Fitting a Minibinder to an Acidic Helical Surface

A protein surface that mixes carboxylates with exposed hydrophobic side chains makes conflicting demands on a partner. Covering the nonpolar groups releases ordered water, but covering a neighboring charge is costly unless a hydrogen bond or counterion replaces the water it loses. The target here, a bacterial four helix bundle protein, poses this problem along its helices, where glutamates and aspartates lie among valine, phenylalanine and tryptophan. All structures and binding effects described here are computed, and none has been measured.

Target sequence: MGYYKDLLAFKKGYELAMEIFSISKRFPAEEKYSLIDQIRRSSRSVCTNLVEAYRRRRYKDYFISKLNDCETENAETQVWLDFSNDCKYITQEEYNHLSSKNDEVGKLIWYMINNPQKFS

Starting binder sequence: MKLLKKLTFKKYYVYVVATRDAEKMERYYEKLKKKYGKFTRLFRYPYRQILFPFVPKGVKFKVES

Computed backbone of the complex, before any changes:
């Protein structure tokens, strides 16, 4: 039995959420209740949905349902990264870096969805 | 098509739509991309697809079932 902080998806998701928190501090103030709020919420929701999935992992339908929520929030985070880059709030280099980390989190979530028996 | 979430902003809505029917979703995506432009984004997973339509406020829009 592992602790949810030992999940690689959680570790990588948390690192990404903290990087997004840090970089979004420099986004324009007019985005405070729009893009900033949304990108922080979606990246953090990946982490919280992973905890929810982990706590009830012996219930396969619940586990998969919460991981589908993680996948959705992971995709939403990418949409906000795309928007952040197109609005020039982040550099192309920062976009590539954050997108790479977000893709890694997505692949880890996908692995968990496809291998639920390894976590029960 | 299943509507998972509707996000409300000052000038537009962002919808989150999912389906397991990839062929139906691809047709829907092309229709919406042509109508609403580049921010409409499709994510293709092995077991389902998730679409993010960006729809301006004041436009009549309903997620197809």
């Amino acid at each position: 039995m592992g602790y949810y902080k030992d999940l690689l998806a959680f570790k990588k998701g948390y690192e990404l959420a903290m990087e997004i928190f840090s970089i979004s501090k420099r986004f324009p103030a007019e985005e405070k209740y729009s893009l900033i709020d949304q990108i922080r919420r979606s990246s953090r929701s990946v982490c919280t949905n992973l905890v929810e999935a982990y706590r009830r992992r012996r219930y396969k339908d619940y586990f998969i349902s919460k991981l589908n929520d993680c996948e959705t929030e992971n995709a939403e985070t990418q949409v906000w990264l795309d928007f952040s880059n197109d609005c020039k709030y982040i550099t192309q280099e920062e976009y590539n870096h954050l997108s790479s980390k977000n893709d890694e989190v997505g692949k880890l979530i996908w692995y968990m969805i496809n291998n639920p028996q390894k976590f029960s | 098509m299943k509507l998972l979430k509707k996000l409300t902003f000052k000038k537009y809505y962002v919808y989150v739509v999912a389906t397991r029917d990839a062929e139906k979703m691809e047709r829907y995506y092309e229709k919406l991309k042509k109508k609403y432009g580049k921010f409409t984004r499709l994510f293709r997973y092995p077991y389902r697809q998730i679409l993010f339509p960006f729809v301006p406020k004041g436009v009549k829009f309903k997620v197809e079932s």

The 65-residue minibinder meets the site mainly with its strands. Its Phe43, Phe52 and Phe54 gather around the target's Val79, while its Leu7 and Phe9 lie against the target's Trp80. Its Lys5, Lys38, Arg41 and Arg48 pair with target carboxylates. Each candidate is made from the incumbent, the best design so far, and compared with it. Substitutions always refer to the binder.

The first candidate changes phenylalanine 9 to tyrosine, isoleucine 50 to alanine and phenylalanine 52 to lysine, and predicted binding is weaker. In the incumbent, Phe9 touches the target's Ser34, Gln38 and Trp80, Ile50 covers Thr72, and Phe52 spans Ala75, Glu76 and Val79. The candidate cannot be placed reliably. Trading nonpolar bulk on the fourth strand for a methyl group and a charge may be costly, but the effects cannot be separated.

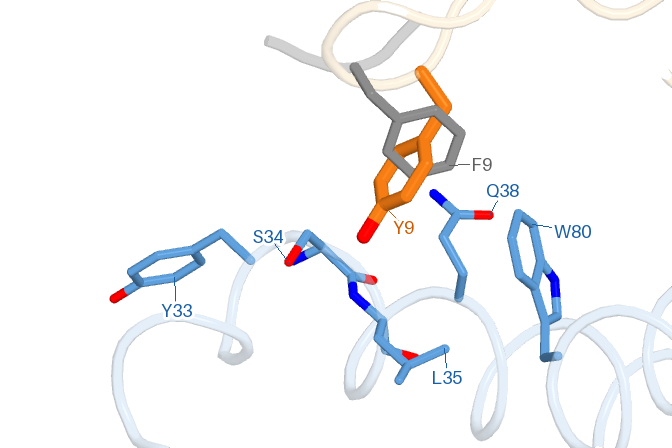
Phenylalanine 9 to tyrosine, overlaid on the earlier pose near Ser34, Gln38 and Trp80, with the old side chain gray, the new one orange and target residues blue. Here and below, any dashes link polar atoms that lie close in one sampled model; a bond that most other predictions lack is treated as absent in the text.

Changing tyrosine 47 to asparagine is predicted to boost binding. This loop residue gives up contact with the target's Ile113 and rests against Trp110 instead. A compact amide may suit this edge of the site better than a large ring, although the contacts alone do not establish why. The candidate becomes the incumbent.

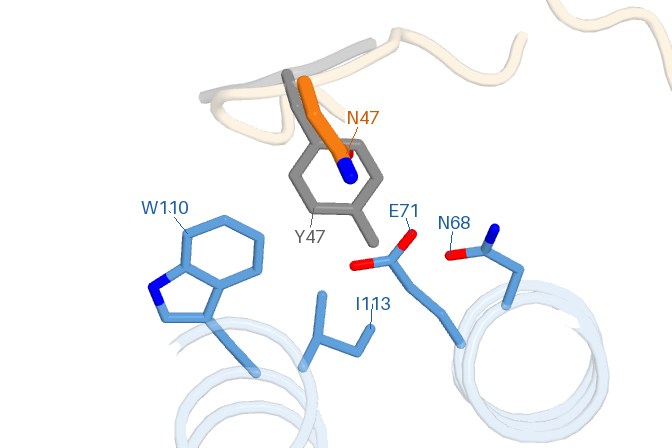
Tyrosine 47 to asparagine, with the target's Asn68, Glu71, Trp110 and Ile113.

With threonine 8 to serine, phenylalanine 39 to tryptophan and tyrosine 45 to phenylalanine, the design comes out far behind in the prediction. Thr8 has no regular partner in the incumbent, Phe39 lies against the target's Phe83 and Asp86, and Tyr45 against Glu71. Each exchange is chemically conservative, yet together they leave no dependable model of the complex, and none can be singled out.

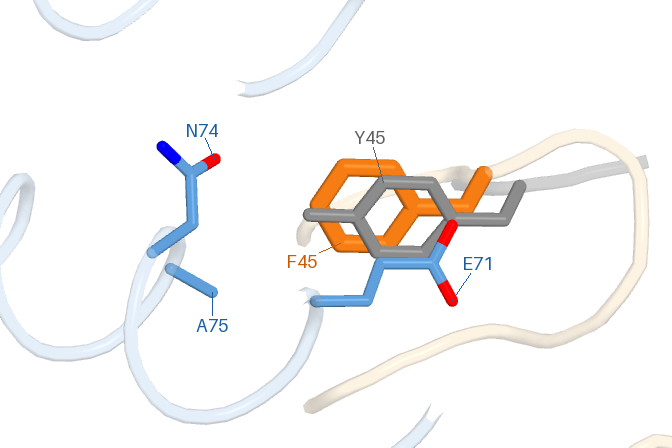
Tyrosine 45 to phenylalanine, near the target's Glu71, Asn74 and Ala75.

Phenylalanine 39 to tryptophan, taken alone, makes predicted binding much weaker. The indole in this loop touches the same target residues as the phenyl ring, Phe83 and Asp86. Its extra bulk may be awkward in this version of the binder, but the contacts do not explain the loss.

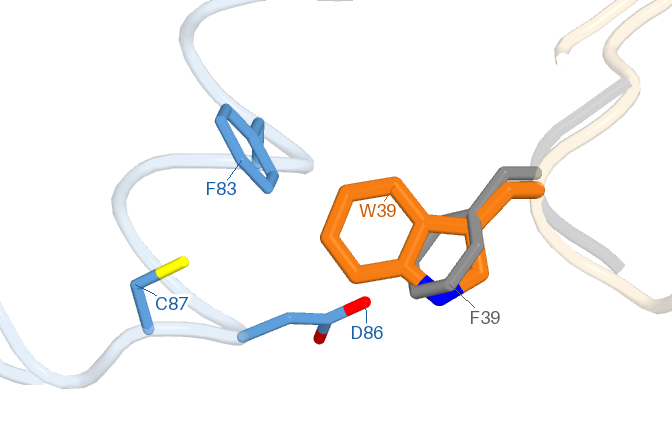
Phenylalanine 39 to tryptophan, beside the target's Phe83, Asp86 and Cys87.

A candidate combining lysine 5 to asparagine, lysine 38 to tyrosine and tyrosine 45 to threonine is far less likely to bind, by the model. Lys5 loses its salt bridges to the target's Glu73 and Glu76, and Lys38 its marginal contact with Asp86. The binder's Thr45 and Asn47 gain hydrogen bonds to Glu71, but Phe43 leaves the target's Val79 and Ile50 leaves Thr72. Removing positive charge opposite an acidic surface is a plausible cause, though not an isolated one.

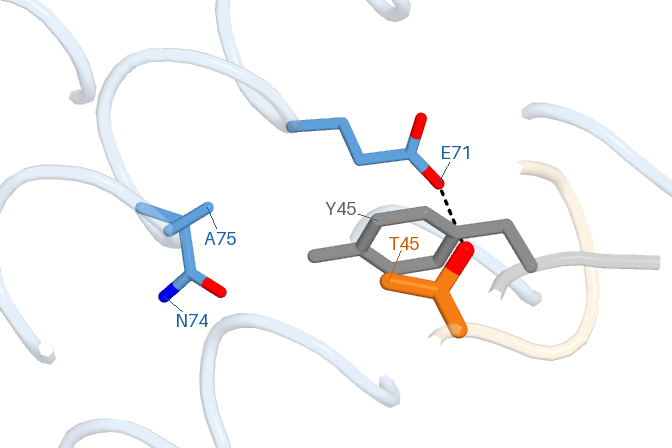
Tyrosine 45 to threonine, with the target's Glu71, Asn74 and Ala75.

On its own, tyrosine 45 to phenylalanine is predicted to diminish binding greatly. The ring, on the third strand, keeps its contact with the target's Glu71 and adds one with Ala75. Only a hydroxyl is removed, and it makes no evident hydrogen bond in the incumbent, so the contacts offer no reason for the result.

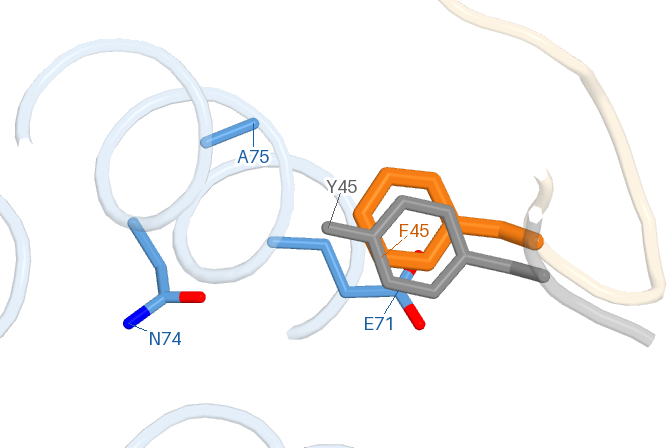
Tyrosine 45 to phenylalanine, shown with the target's Glu71, Asn74 and Ala75.

The next candidate carries phenylalanine 9 to valine, arginine 41 to lysine and proline 46 to phenylalanine, and is predicted to bind far more weakly. Its position on the target is uncertain. In the incumbent, Phe9 reaches the target's Trp80, Arg41 pairs with Asp82, and Pro46 sits against Trp110. Valine has less reach, lysine holds a carboxylate differently, and losing proline frees the loop backbone; any of these could contribute.

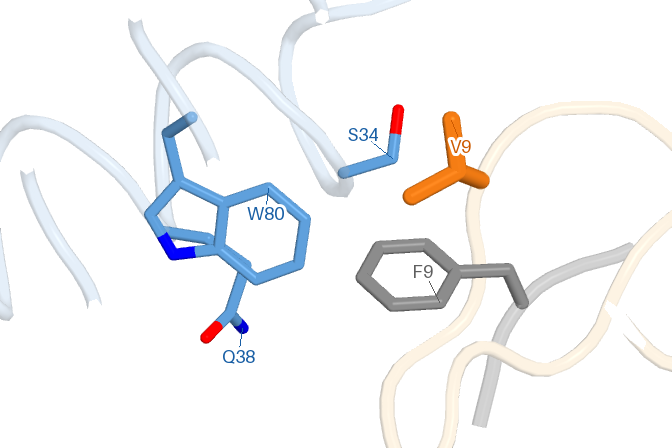
Phenylalanine 9 to valine, near the target's Ser34, Gln38 and Trp80.

After leucine 7 to glutamine, predicted binding is weaker. On the first strand, leucine lies against the target's Trp80, whereas glutamine hydrogen bonds to Gln38 and Glu76. Such bonds largely replace ones already made to water, so they may not repay the loss of a nonpolar side chain here.

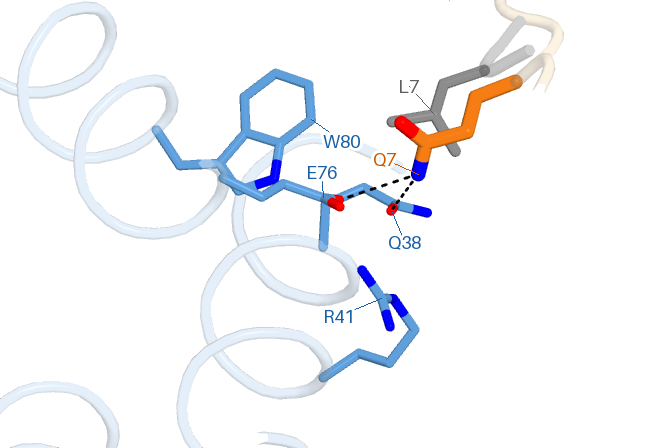
Leucine 7 to glutamine, among the target's Gln38, Arg41, Glu76 and Trp80.

Together, arginine 41 to lysine, phenylalanine 43 to leucine and arginine 48 to lysine leave the design far behind in the prediction. No trustworthy arrangement emerges. The incumbent's Arg41 pairs with the target's Asp82, its Phe43 covers Ala75, Gln78 and Val79, and its Arg48 engages Asn68, Glu71 and Thr72. Since net charge is unchanged, the loss suggests that shape or hydrogen-bond geometry matters at one or more of these positions.

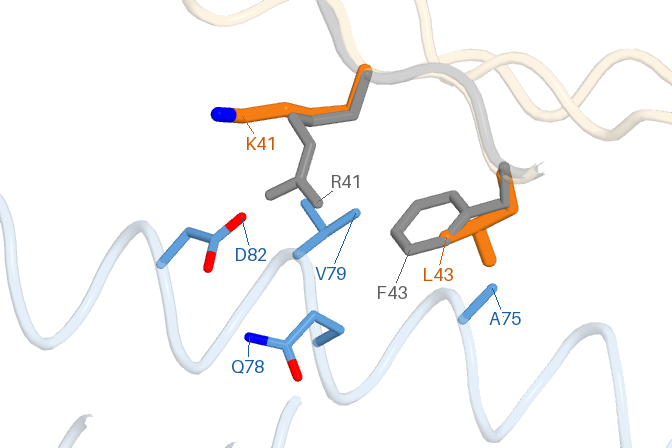
Phenylalanine 43 to leucine and arginine 41 to lysine, overlaid on the earlier pose beside the target's Ala75, Gln78, Val79 and Asp82.

Combining lysine 11 to glycine, leucine 32 to methionine and phenylalanine 39 to tryptophan is predicted to boost binding. Neither loop position 11 nor helix position 32 regularly touches the target, before or after. Trp39 keeps the target's Phe83 but no longer meets Asp86. The binder's first strand also resettles: Leu7 trades Trp80 for Glu76, Phe9 trades Gln38 for Leu35, and Thr8 gains a backbone hydrogen bond to Gln38. Because tryptophan alone scores poorly, one or both accompanying substitutions appear to act indirectly, perhaps through the binder's conformation. All three pass into the new incumbent.

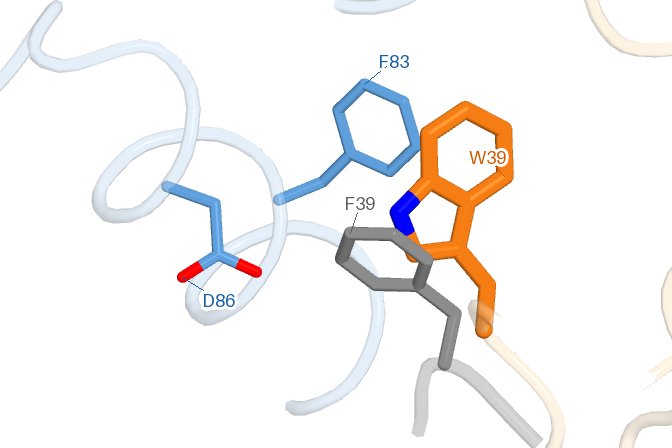
Phenylalanine 39 to tryptophan, with the target's Phe83 and Asp86.

Arginine 48 to tyrosine yields a candidate that is much less likely to bind, by the model. From the fourth strand, arginine forms a salt bridge with the target's Glu71 and hydrogen bonds to Thr72 and the backbone of Asn68. Tyrosine merely leans on Asn68. The binder's Arg20 and Tyr45 find new hydrogen bonds, but apparently these cannot replace the guanidinium's network, and several packing contacts elsewhere also lapse.

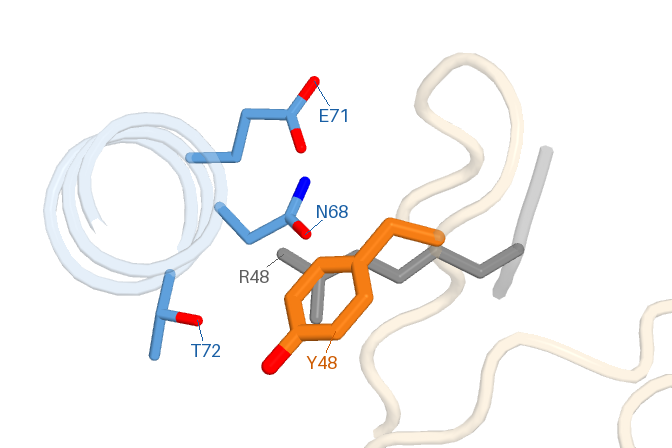
Arginine 48 to tyrosine, facing the target's Asn68, Glu71 and Thr72.

When the substitution is arginine 48 to methionine, predicted binding is again much weaker. Methionine resembles the aliphatic stem of arginine and touches the target's Asn68 and Glu71, but supplies neither its charge nor its hydrogen bonds. The binder's Tyr45 again gains hydrogen bonds, while Phe54 loses the target's Trp80. Both replacements point to the charged tip of arginine as the important part.

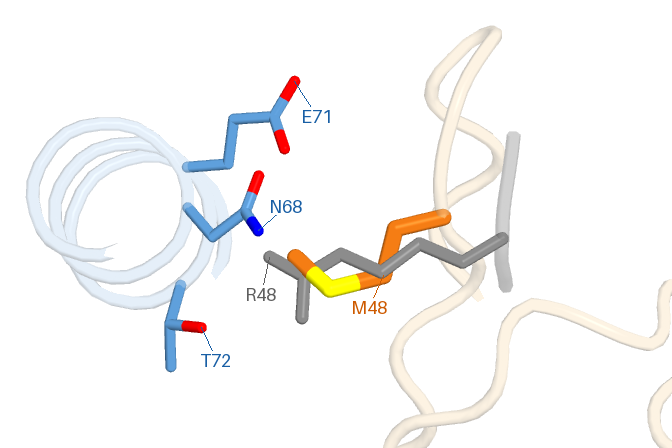
Arginine 48 to methionine, facing the target's Asn68, Glu71 and Thr72.

Replacing phenylalanine 54 with aspartate is predicted to diminish binding sharply. The ring on the fifth strand covers the target's Val79 and Trp80, whereas aspartate finds no lasting partner. A short, strongly hydrated carboxylate is probably ill suited both to this hydrophobic patch and to its acidic surroundings. Other contacts rearrange, with the binder's Thr8 losing its backbone bond to the target's Gln38.

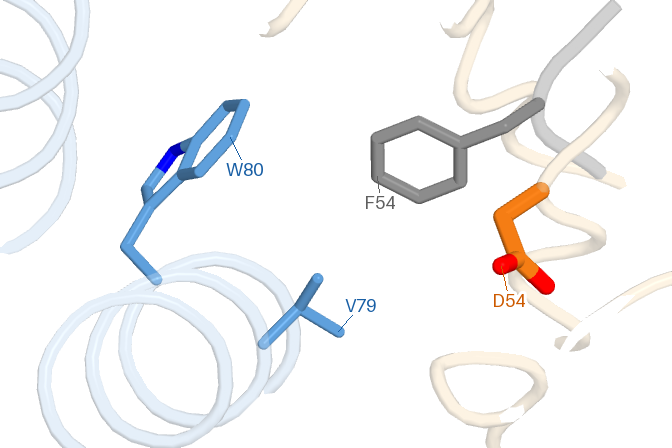
Phenylalanine 54 to aspartate, beside the target's Val79 and Trp80.

A candidate with arginine 41 to glycine, tyrosine 45 to phenylalanine and arginine 48 to alanine comes out far behind in the prediction. The model cannot settle on a complex. The side chains that form salt bridges to the target's Asp82 and Glu71 are gone, and glycine may loosen the third strand. The result agrees with the other losses of Arg48, though it says little about position 45.

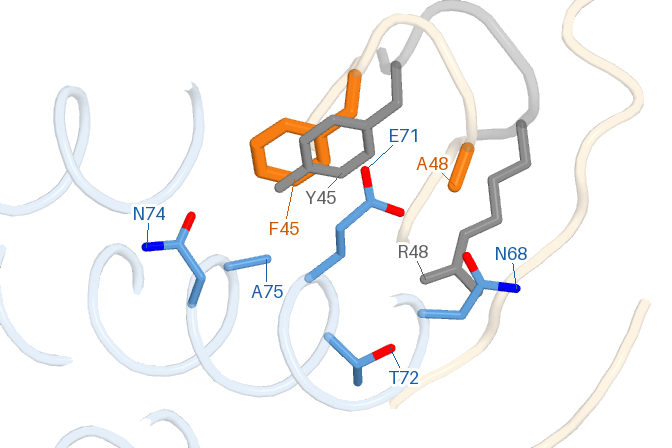
Tyrosine 45 to phenylalanine and arginine 48 to alanine, with the target's Asn68, Glu71, Thr72, Asn74 and Ala75.

Tyrosine 45 to phenylalanine now returns as a single substitution, and the design is predicted to bind more tightly. As before, the ring keeps the target's Glu71 and adds Ala75, so these contacts cannot explain the reversal. The binder has since acquired Gly11, Met32 and Trp39, which suggests that the value of this substitution depends on the surrounding sequence. Phe45 is carried forward.

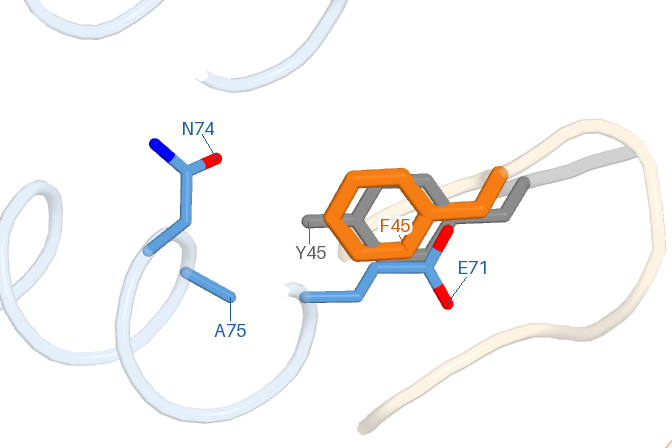
Tyrosine 45 to phenylalanine, alongside the target's Glu71, Asn74 and Ala75.

With phenylalanine 9 to glutamate, phenylalanine 45 to leucine and phenylalanine 54 to valine, predicted binding is far weaker. In the incumbent, Phe9 nestles among the target's Ser34, Leu35, Trp80 and Phe83, Phe45 covers Glu71 and Ala75, and Phe54 covers Val79 and Trp80. The candidate has no well-defined placement. Lost aromatic surface and a new charge in a largely nonpolar pocket are both plausible causes.

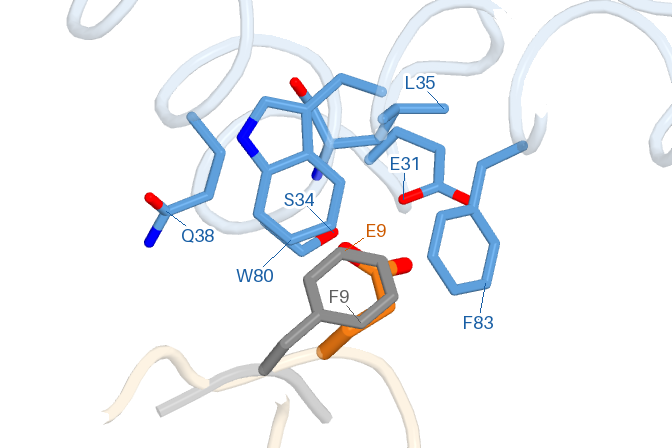
Phenylalanine 9 to glutamate, among the target's Glu31, Ser34, Leu35, Gln38, Trp80 and Phe83.

Changing leucine 7 to serine, aspartate 21 to arginine and glutamine 49 to tyrosine makes the design much less likely to bind, by the model. Leu7 rests against the target's Glu76, while serine only grazes Gln38. Positions 21 and 49 stay out of regular contact. The outcome fits a preference for a nonpolar residue at position 7, but indirect effects of the other substitutions cannot be excluded.

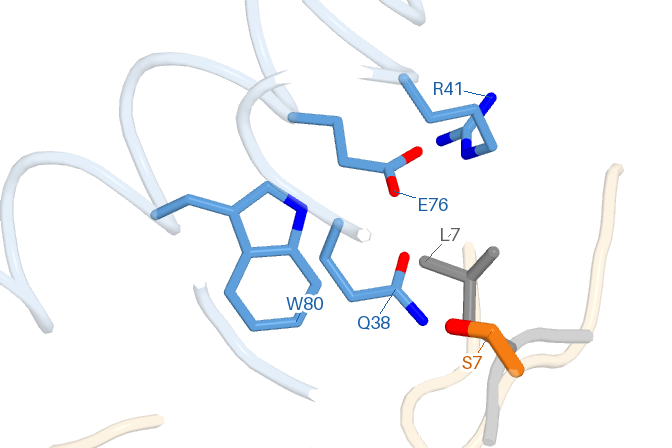
Leucine 7 to serine, near the target's Gln38, Arg41, Glu76 and Trp80.

Leucine 4 to phenylalanine is predicted to diminish binding greatly. Leucine, on the first strand, fits against the target's Thr72, but the larger ring only brushes Thr72 and Asp69. The binder's Arg41 also loses contact with the target's Val79. The flat, rigid ring may seat less well here than a branched aliphatic chain.

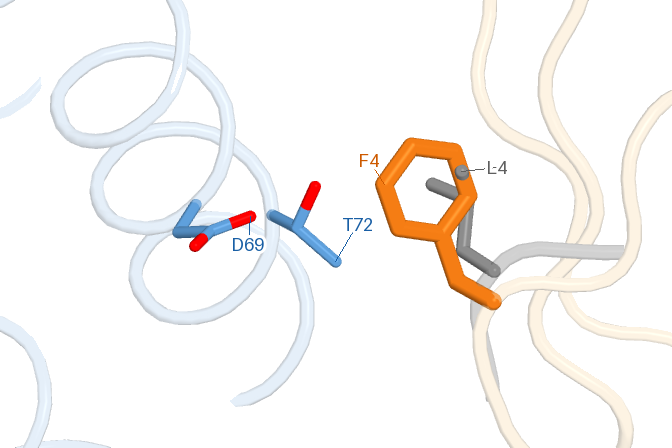
Leucine 4 to phenylalanine, next to the target's Asp69 and Thr72.

The best design overall carries lysine 11 to glycine, leucine 32 to methionine, phenylalanine 39 to tryptophan, tyrosine 45 to phenylalanine and tyrosine 47 to asparagine. Its predicted binding is far stronger than that of the starting design, and its interface is modelled with confidence.

Final binder sequence: MKLLKKLTFKGYYVYVVATRDAEKMERYYEKMKKKYGKWTRLFRFPNRQILFPFVPKGVKFKVES

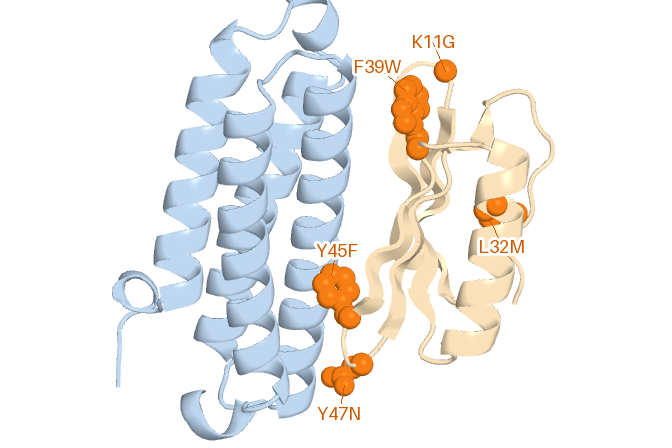
The final complex, with the target pale blue, the binder pale orange and the side chains that differ from the start as orange spheres.

For this target, the predictions favor an aromatic center bordered by positive charge. The binder's Phe43, Phe52 and Phe54 cover the target's Val79 and its neighbors, while Phe9 fills the space by Leu35, Trp80 and Phe83. Arg48 supplies the charge and hydrogen bonds sought by the target's Asn68, Glu71 and Thr72. The binder's Lys5 pairs with Glu73 and Glu76, Lys10 with Glu31, and Arg41 with Asp82. Among these positions, single substitutions support only Arg48 and Phe54; the case for the others rests on contacts or combined changes.

Around the rim, the predictions favor leucine at binder positions 4 and 7 and asparagine over tyrosine at 47. Trp39 is favored only in the company of Gly11 and Met32, and Phe45 only once those three are present. The changes to avoid, by the model, are a neutral residue at 48, an acid at 54, a polar residue at 7 and an aromatic ring at 4.